The target is a beta/gamma crystallin from Bosea.

Target sequence: MIKAIYALMLLLAGAQLAQAQFVQPRLNVNAGKATPIRSFFNCQTDAIQAVSGTASHGSISTRQVTQYRCGNRTQRAVVADYTRHPGYRGPDEAFIYWGGNAQIRVHLNVQ

Starting minibinder sequence: QKPMNDEEFEKVRKEVKKKIKEYHLDKDPEMQQRFAAFVKQGRALPPSQRRQFVKEFEQIVRGQFGLFQ

Modelled complex:
Amino acid sequence: MIKAIYALMLLLAGAQLAQAQFVQPRLNVNAGKATPIRSFFNCQTDAIQAVSGTASHGSISTRQVTQYRCGNRTQRAVVADYTRHPGYRGPDEAFIYWGGNAQIRVHLNVQ
Amino acid sequence: QKPMNDEEFEKVRKEVKKKIKEYHLDKDPEMQQRFAAFVKQGRALPPSQRRQFVKEFEQIVRGQFGLFQ
């Protein structure tokens, strides 16, 4: 009984790890100044999104901008910028949090 | 979850593309890249995994672009 319960728990944990995810293409970024990697905007409301993030070998900062998006020349947006740690080149991962319960993983290649 | 066969996935693809165009995002470089990746990956997935995959895509584009709200 107990051994069967442990085996079932291990199978369920493995199944959760095998869930399909939408994978975004790896972005090439230069090792220079902060590089914009994502823009966030609401086409329906023009509302400013609450955006934050982290990176393993760099940092994420945000700025409010006006962009031509959604057919709107004055669409308010938040841009997430990536800045590498000094001297780093190679792969990196950033996690960007927006709104209540969502995050996205961004795969970077720091050139 | 109920499997999503190729025909049903292609209907979802068309509905997503229609929404993208409705909001004038069909020429947006970030949306173009995102949609191309969605189509390529969705077509390659087994039917049993497509519904969760579509939900994740919609969550991302809802947050980043304000679609499907």

All structures and binding effects described here were predicted by computer rather than measured.

Round 1 introduced Q41V, which was predicted to weaken binding greatly. In the binder's second helix, Gln41 had packed against target Phe22 and Val23 and hydrogen-bonded to the Val23 backbone. Valine is shorter and cannot form that bond, which may explain why the variant found no reliable binding pose.

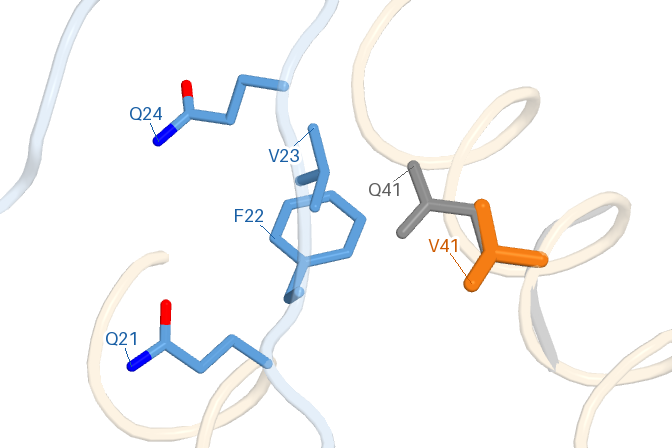
Q41V, laid onto the parent's pose near target Phe22 and Val23, with the old side chain gray, the new one orange and target residues blue. The close-ups each come from a single predicted structure, whose polar contacts are dashed; the text follows the consensus of the predictions, so the two can differ.

In round 2, R34Q brought a large predicted gain. Arg34, also in the second helix, had lain against target Phe22, Gln24 and Arg38, placing two positive charges close together. Glutamine kept the hydrogen bond to Gln24 and packed against Pro25, probably benefiting from the removal of that repulsion. This variant became the parent sequence.

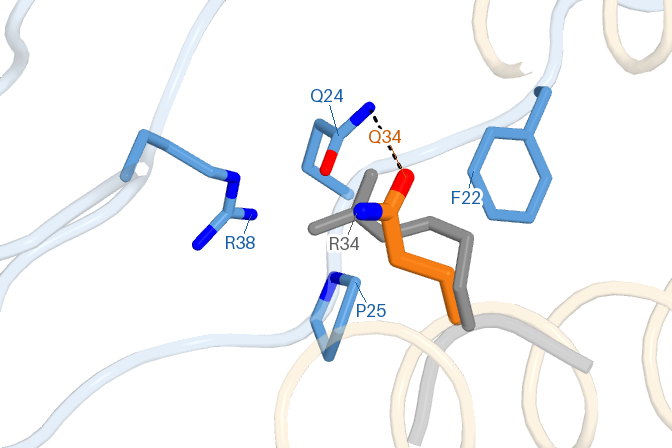
R34Q beside target Phe22, Gln24, Pro25 and Arg38.

The E56K/F68R pair of round 3 was predicted to bind much more weakly. Glu56, in the binder's third helix, had packed against target Gln21 and hydrogen-bonded to the Phe22 backbone. Lysine, which cannot accept a hydrogen bond, only grazed Ala20 and Gln21. In the binder's tail, Arg68 brushed target Gln44 as phenylalanine had. Either mutation could have caused the loss.

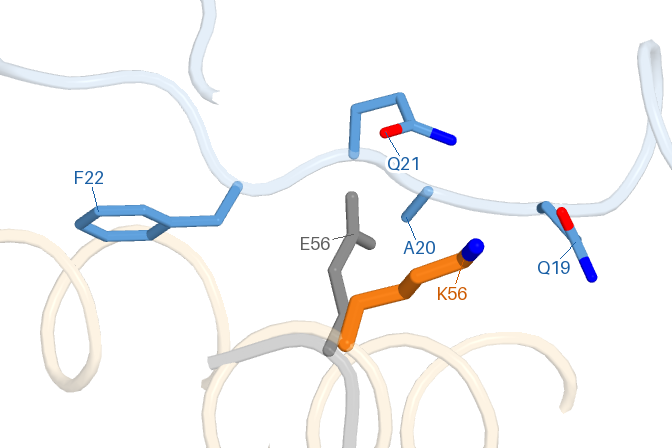
E56K near target Ala20, Gln21 and Phe22.

With E56D in round 4, predicted affinity rose. Aspartate gave up the packing against target Gln21 but preserved the hydrogen bond to the Phe22 backbone. A shorter acidic side chain has less flexibility to lose on binding and may have held that bond more economically. E56D joined R34Q in the parent sequence.

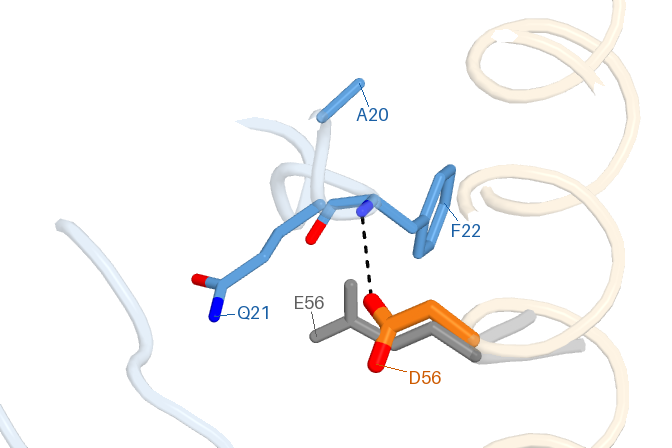
E56D beside target Ala20, Gln21 and Phe22.

Round 5 tested Y23N and left predicted binding essentially unchanged. Tyr23, in the binder's first helix, had rested against target Cys43 and Gln44. Asparagine still touched Cys43 and made a hydrogen bond to Gln44, while binder Gly66 lost its own bond to that residue. These changes may have offset each other, and tyrosine was retained.

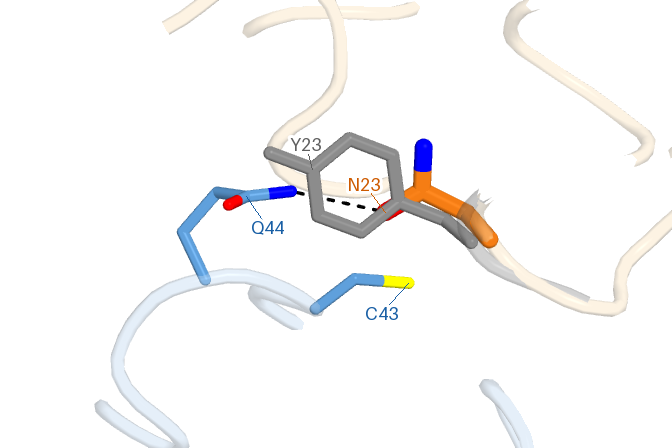
Y23N next to target Cys43 and Gln44.

In round 6, Q34E came out far behind in the prediction. Where the parent's glutamine packed against target Pro25, glutamate lay against Phe22 and Gln24, hydrogen-bonded to Gln24 and formed a salt bridge with Arg38. These apparently favorable contacts did not explain the loss. One possibility is that stripping water from a charged group here cost more than the salt bridge returned, which would also fit arginine's poor showing.

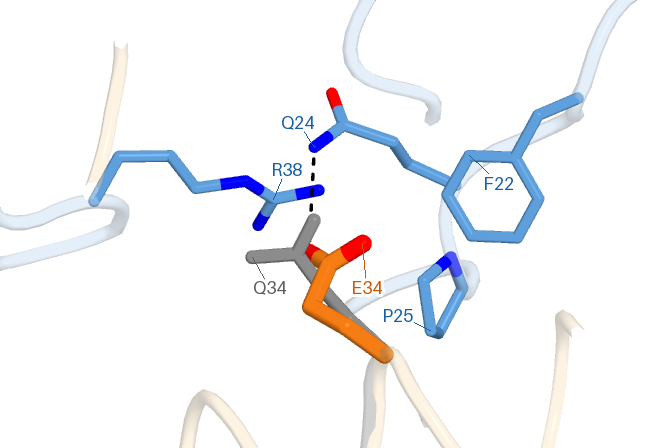
Q34E among target Phe22, Gln24, Pro25 and Arg38.

Q64L, in round 7, caused a large predicted loss. Near the end of the third helix, Gln64 had hydrogen-bonded to the backbone of target Ser39, packed against Phe40 and paired its own backbone with that of Phe41. The leucine variant could not be placed with confidence. A branched, nonpolar side chain was probably ill suited to these exposed backbone groups.

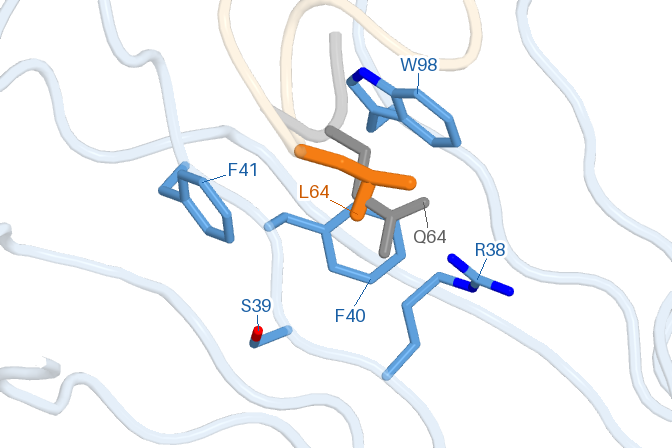
Q64L near target Ser39, Phe40 and Phe41.

Round 8 made the mutation F38Y, with no appreciable predicted effect. Both aromatic rings packed against target Phe22 from the binder's second helix. The added hydroxyl was apparently tolerated but found no target partner, so Phe38 stayed.

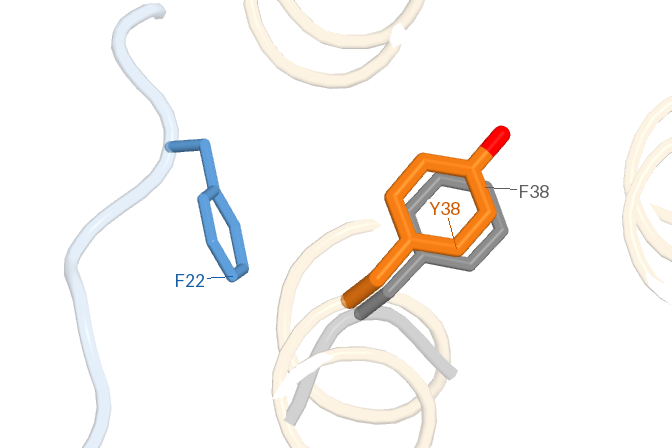
F38Y beside target Phe22.

L45F in round 9 likewise came out about level in the prediction. From the loop between the binder's second and third helices, leucine and phenylalanine each touched target Ala20. The larger ring picked up no further partner and was not carried forward.

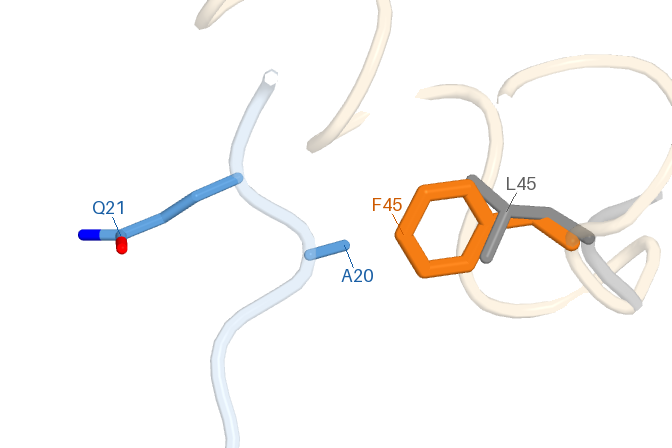
L45F near target Ala20 and Gln21.

For F68H in round 10, predicted affinity fell sharply. Phe68 had made only glancing contact with target Gln44, and histidine made no consistent contact. Elsewhere, binder Tyr23, Ile60 and Gly63 lost their contacts with target Gln44, Ile104 and Gln49, respectively. The hydrophobic ring may therefore have supported the interface indirectly. Its loss could also have contributed to the result for E56K/F68R.

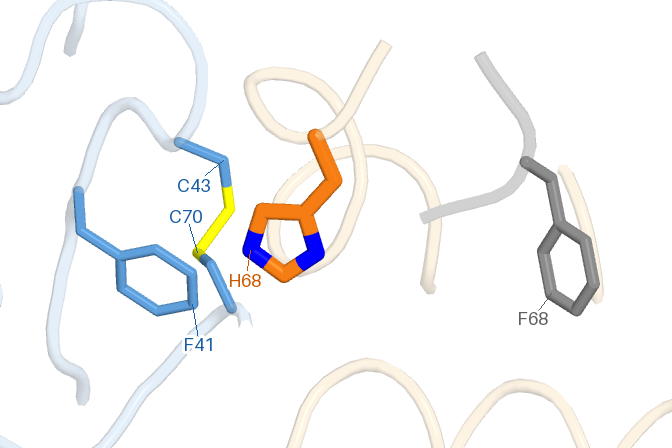
F68H, with the old binder laid onto the new pose near target Phe41, Cys43 and Cys70.

Round 11 combined Q41K/F65M, a pair predicted to weaken binding severely. Binder Gln41 had engaged target Phe22 and Val23, while Phe65, at the end of the third helix, had packed against target Phe41 and made a backbone hydrogen bond with Cys43. No dependable pose emerged. Losing the glutamine was a plausible cause, given Q41V, but the two effects could not be separated.

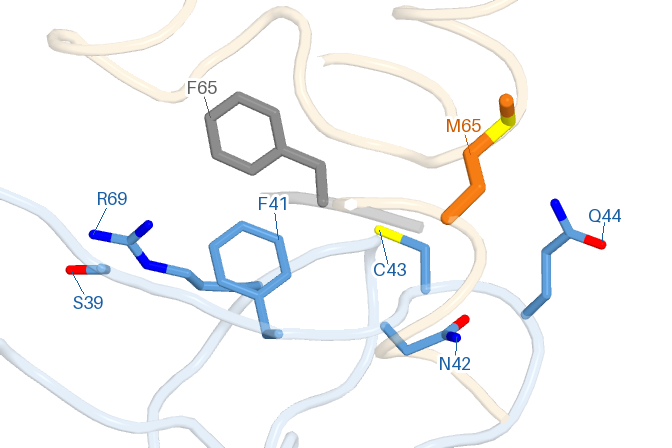
F65M, with the variant laid onto the parent's pose near target Phe41, Cys43 and Arg69.

G63A, in round 12, was predicted to bind more weakly. In the third helix, the Gly63 backbone had hydrogen-bonded to target Gln49. Alanine instead bonded through its backbone to Trp98 and packed against it, as binder Gln64 now also did. The extra packing brought no benefit, perhaps because the methyl group nudged the helix end out of its preferred position.

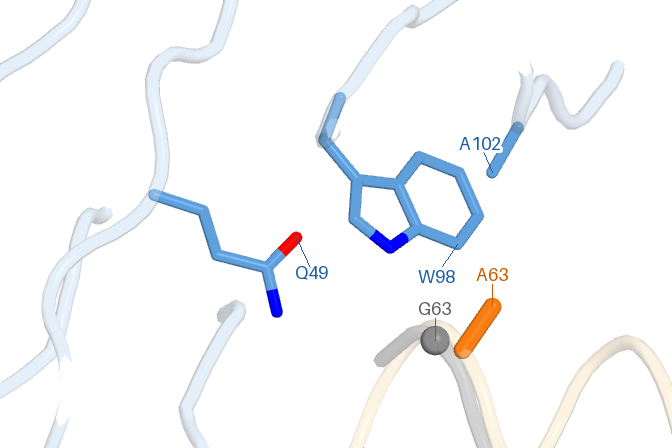
G63A near target Gln49, Trp98 and Ala102.

In round 13, Q34M neither raised nor lowered predicted affinity appreciably. Methionine kept the glutamine's contact with target Pro25 and added one with Phe22. With both neutral residues faring better than arginine or glutamate, the absence of charge seemed to matter more here than hydrogen bonding. The parent sequence kept Gln34.

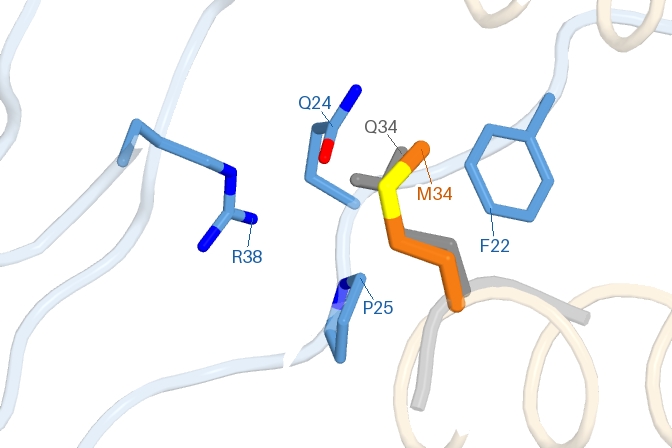
Q34M among target Phe22, Gln24, Pro25 and Arg38.

Round 14 introduced F65V, and the variant fell far behind in the prediction. Valine retained the packing against target Phe41 and the backbone bond with Cys43, and it also packed against Cys43. However, binder Tyr23 slipped away from target Cys43 and Gln44, and it and binder His24 formed new contacts along target residues 68 to 70. This rearrangement may have been costly, although the local contacts offered no clear explanation.

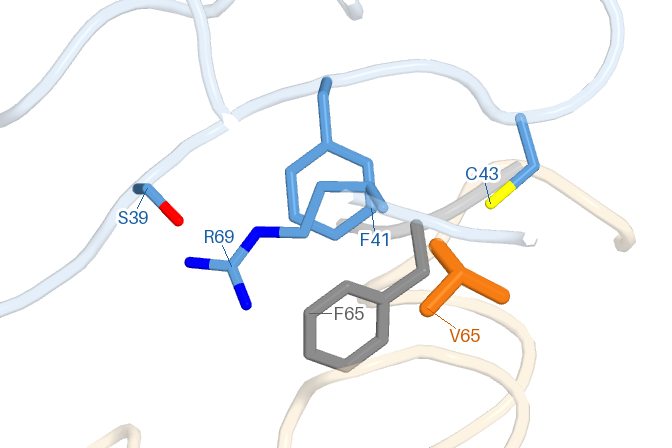
F65V near target Ser39, Phe41, Cys43 and Arg69.

F57A, in round 15, was predicted to bind far more weakly. From the third helix, both Phe57 and its replacement touched target Phe22. A methyl group covers much less surface than an aromatic ring, so the mutation probably left Phe22 poorly enclosed and may also have loosened the binder's core.

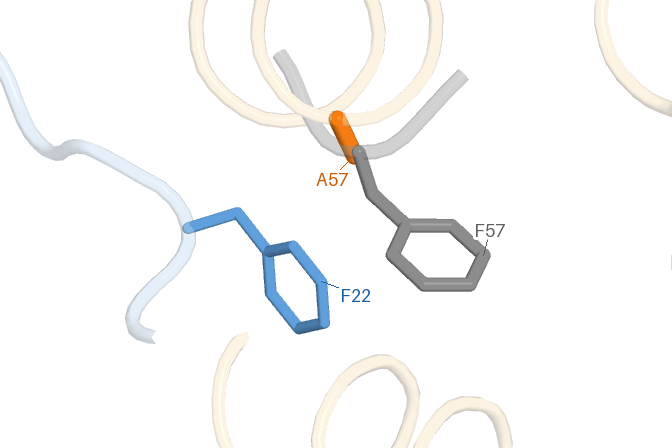
F57A facing target Phe22.

In round 16, Q59R/F65T was predicted to strengthen binding. In the third helix, Gln59 had had no lasting target contact, and arginine only skimmed Trp98, Ala102 and Gln103. Thr65 kept the packing against target Phe41 and made backbone hydrogen bonds with both Phe41 and Cys43. Binder Gly66 lost its bond to Phe41 and Gln64 its bond to Ser39, while Gln34 regained one to Gln24. Threonine resembles valine in shape, so its hydroxyl may have suited this polar backbone edge, but neither mutation was tested alone. Both were kept.

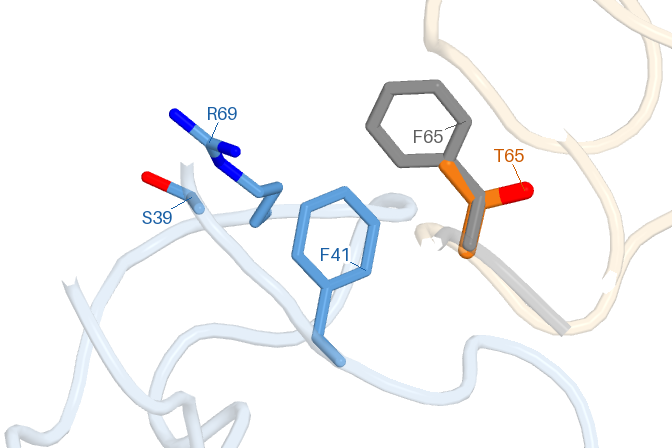
F65T near target Ser39, Phe41 and Arg69.

The best design overall carried R34Q/E56D/Q59R/F65T. It had a confidently modelled interface and was predicted to bind much more tightly than the starting minibinder.

Final sequence: QKPMNDEEFEKVRKEVKKKIKEYHLDKDPEMQQQFAAFVKQGRALPPSQRRQFVKDFERIVRGQTGLFQ

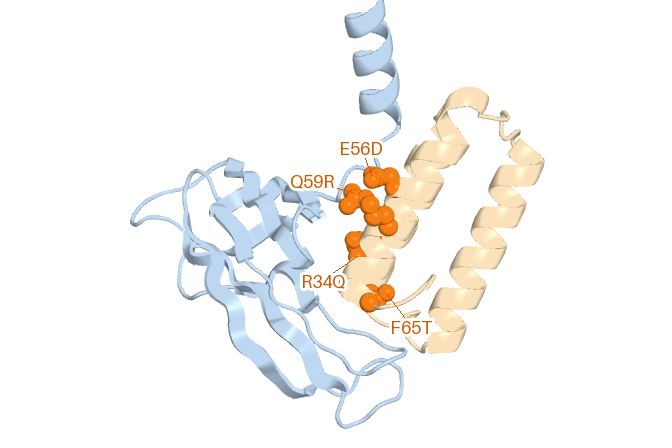
The final complex, with the target pale blue, the binder pale orange and side chains that differ from the start shown as orange spheres.

The predictions favored a binder that engaged two stretches of this target. At the first, target Phe22 was surrounded by binder Ala37, Phe53, Phe57 and Ile60, with a large hydrophobic side chain preferred at 57. The nearby target backbone was best met by glutamine at binder position 41 and a short acidic residue at 56. Position 34, near target Pro25 and Arg38, favored a neutral side chain such as glutamine or methionine.

At the second stretch, target Phe41 to Gln44, binder residues 64 to 66 supplied backbone hydrogen bonds, with Tyr23 and Leu25 packing alongside and Asp28 forming a salt bridge with target Arg69. Here the predictions favored glycine at binder position 63, glutamine at 64, threonine at 65 when accompanied by Arg59, and phenylalanine at 68. They argued against either charge at 34, nonpolar replacements for Gln41 or Gln64, valine at 65, and shrinking Phe57 or making Phe68 polar.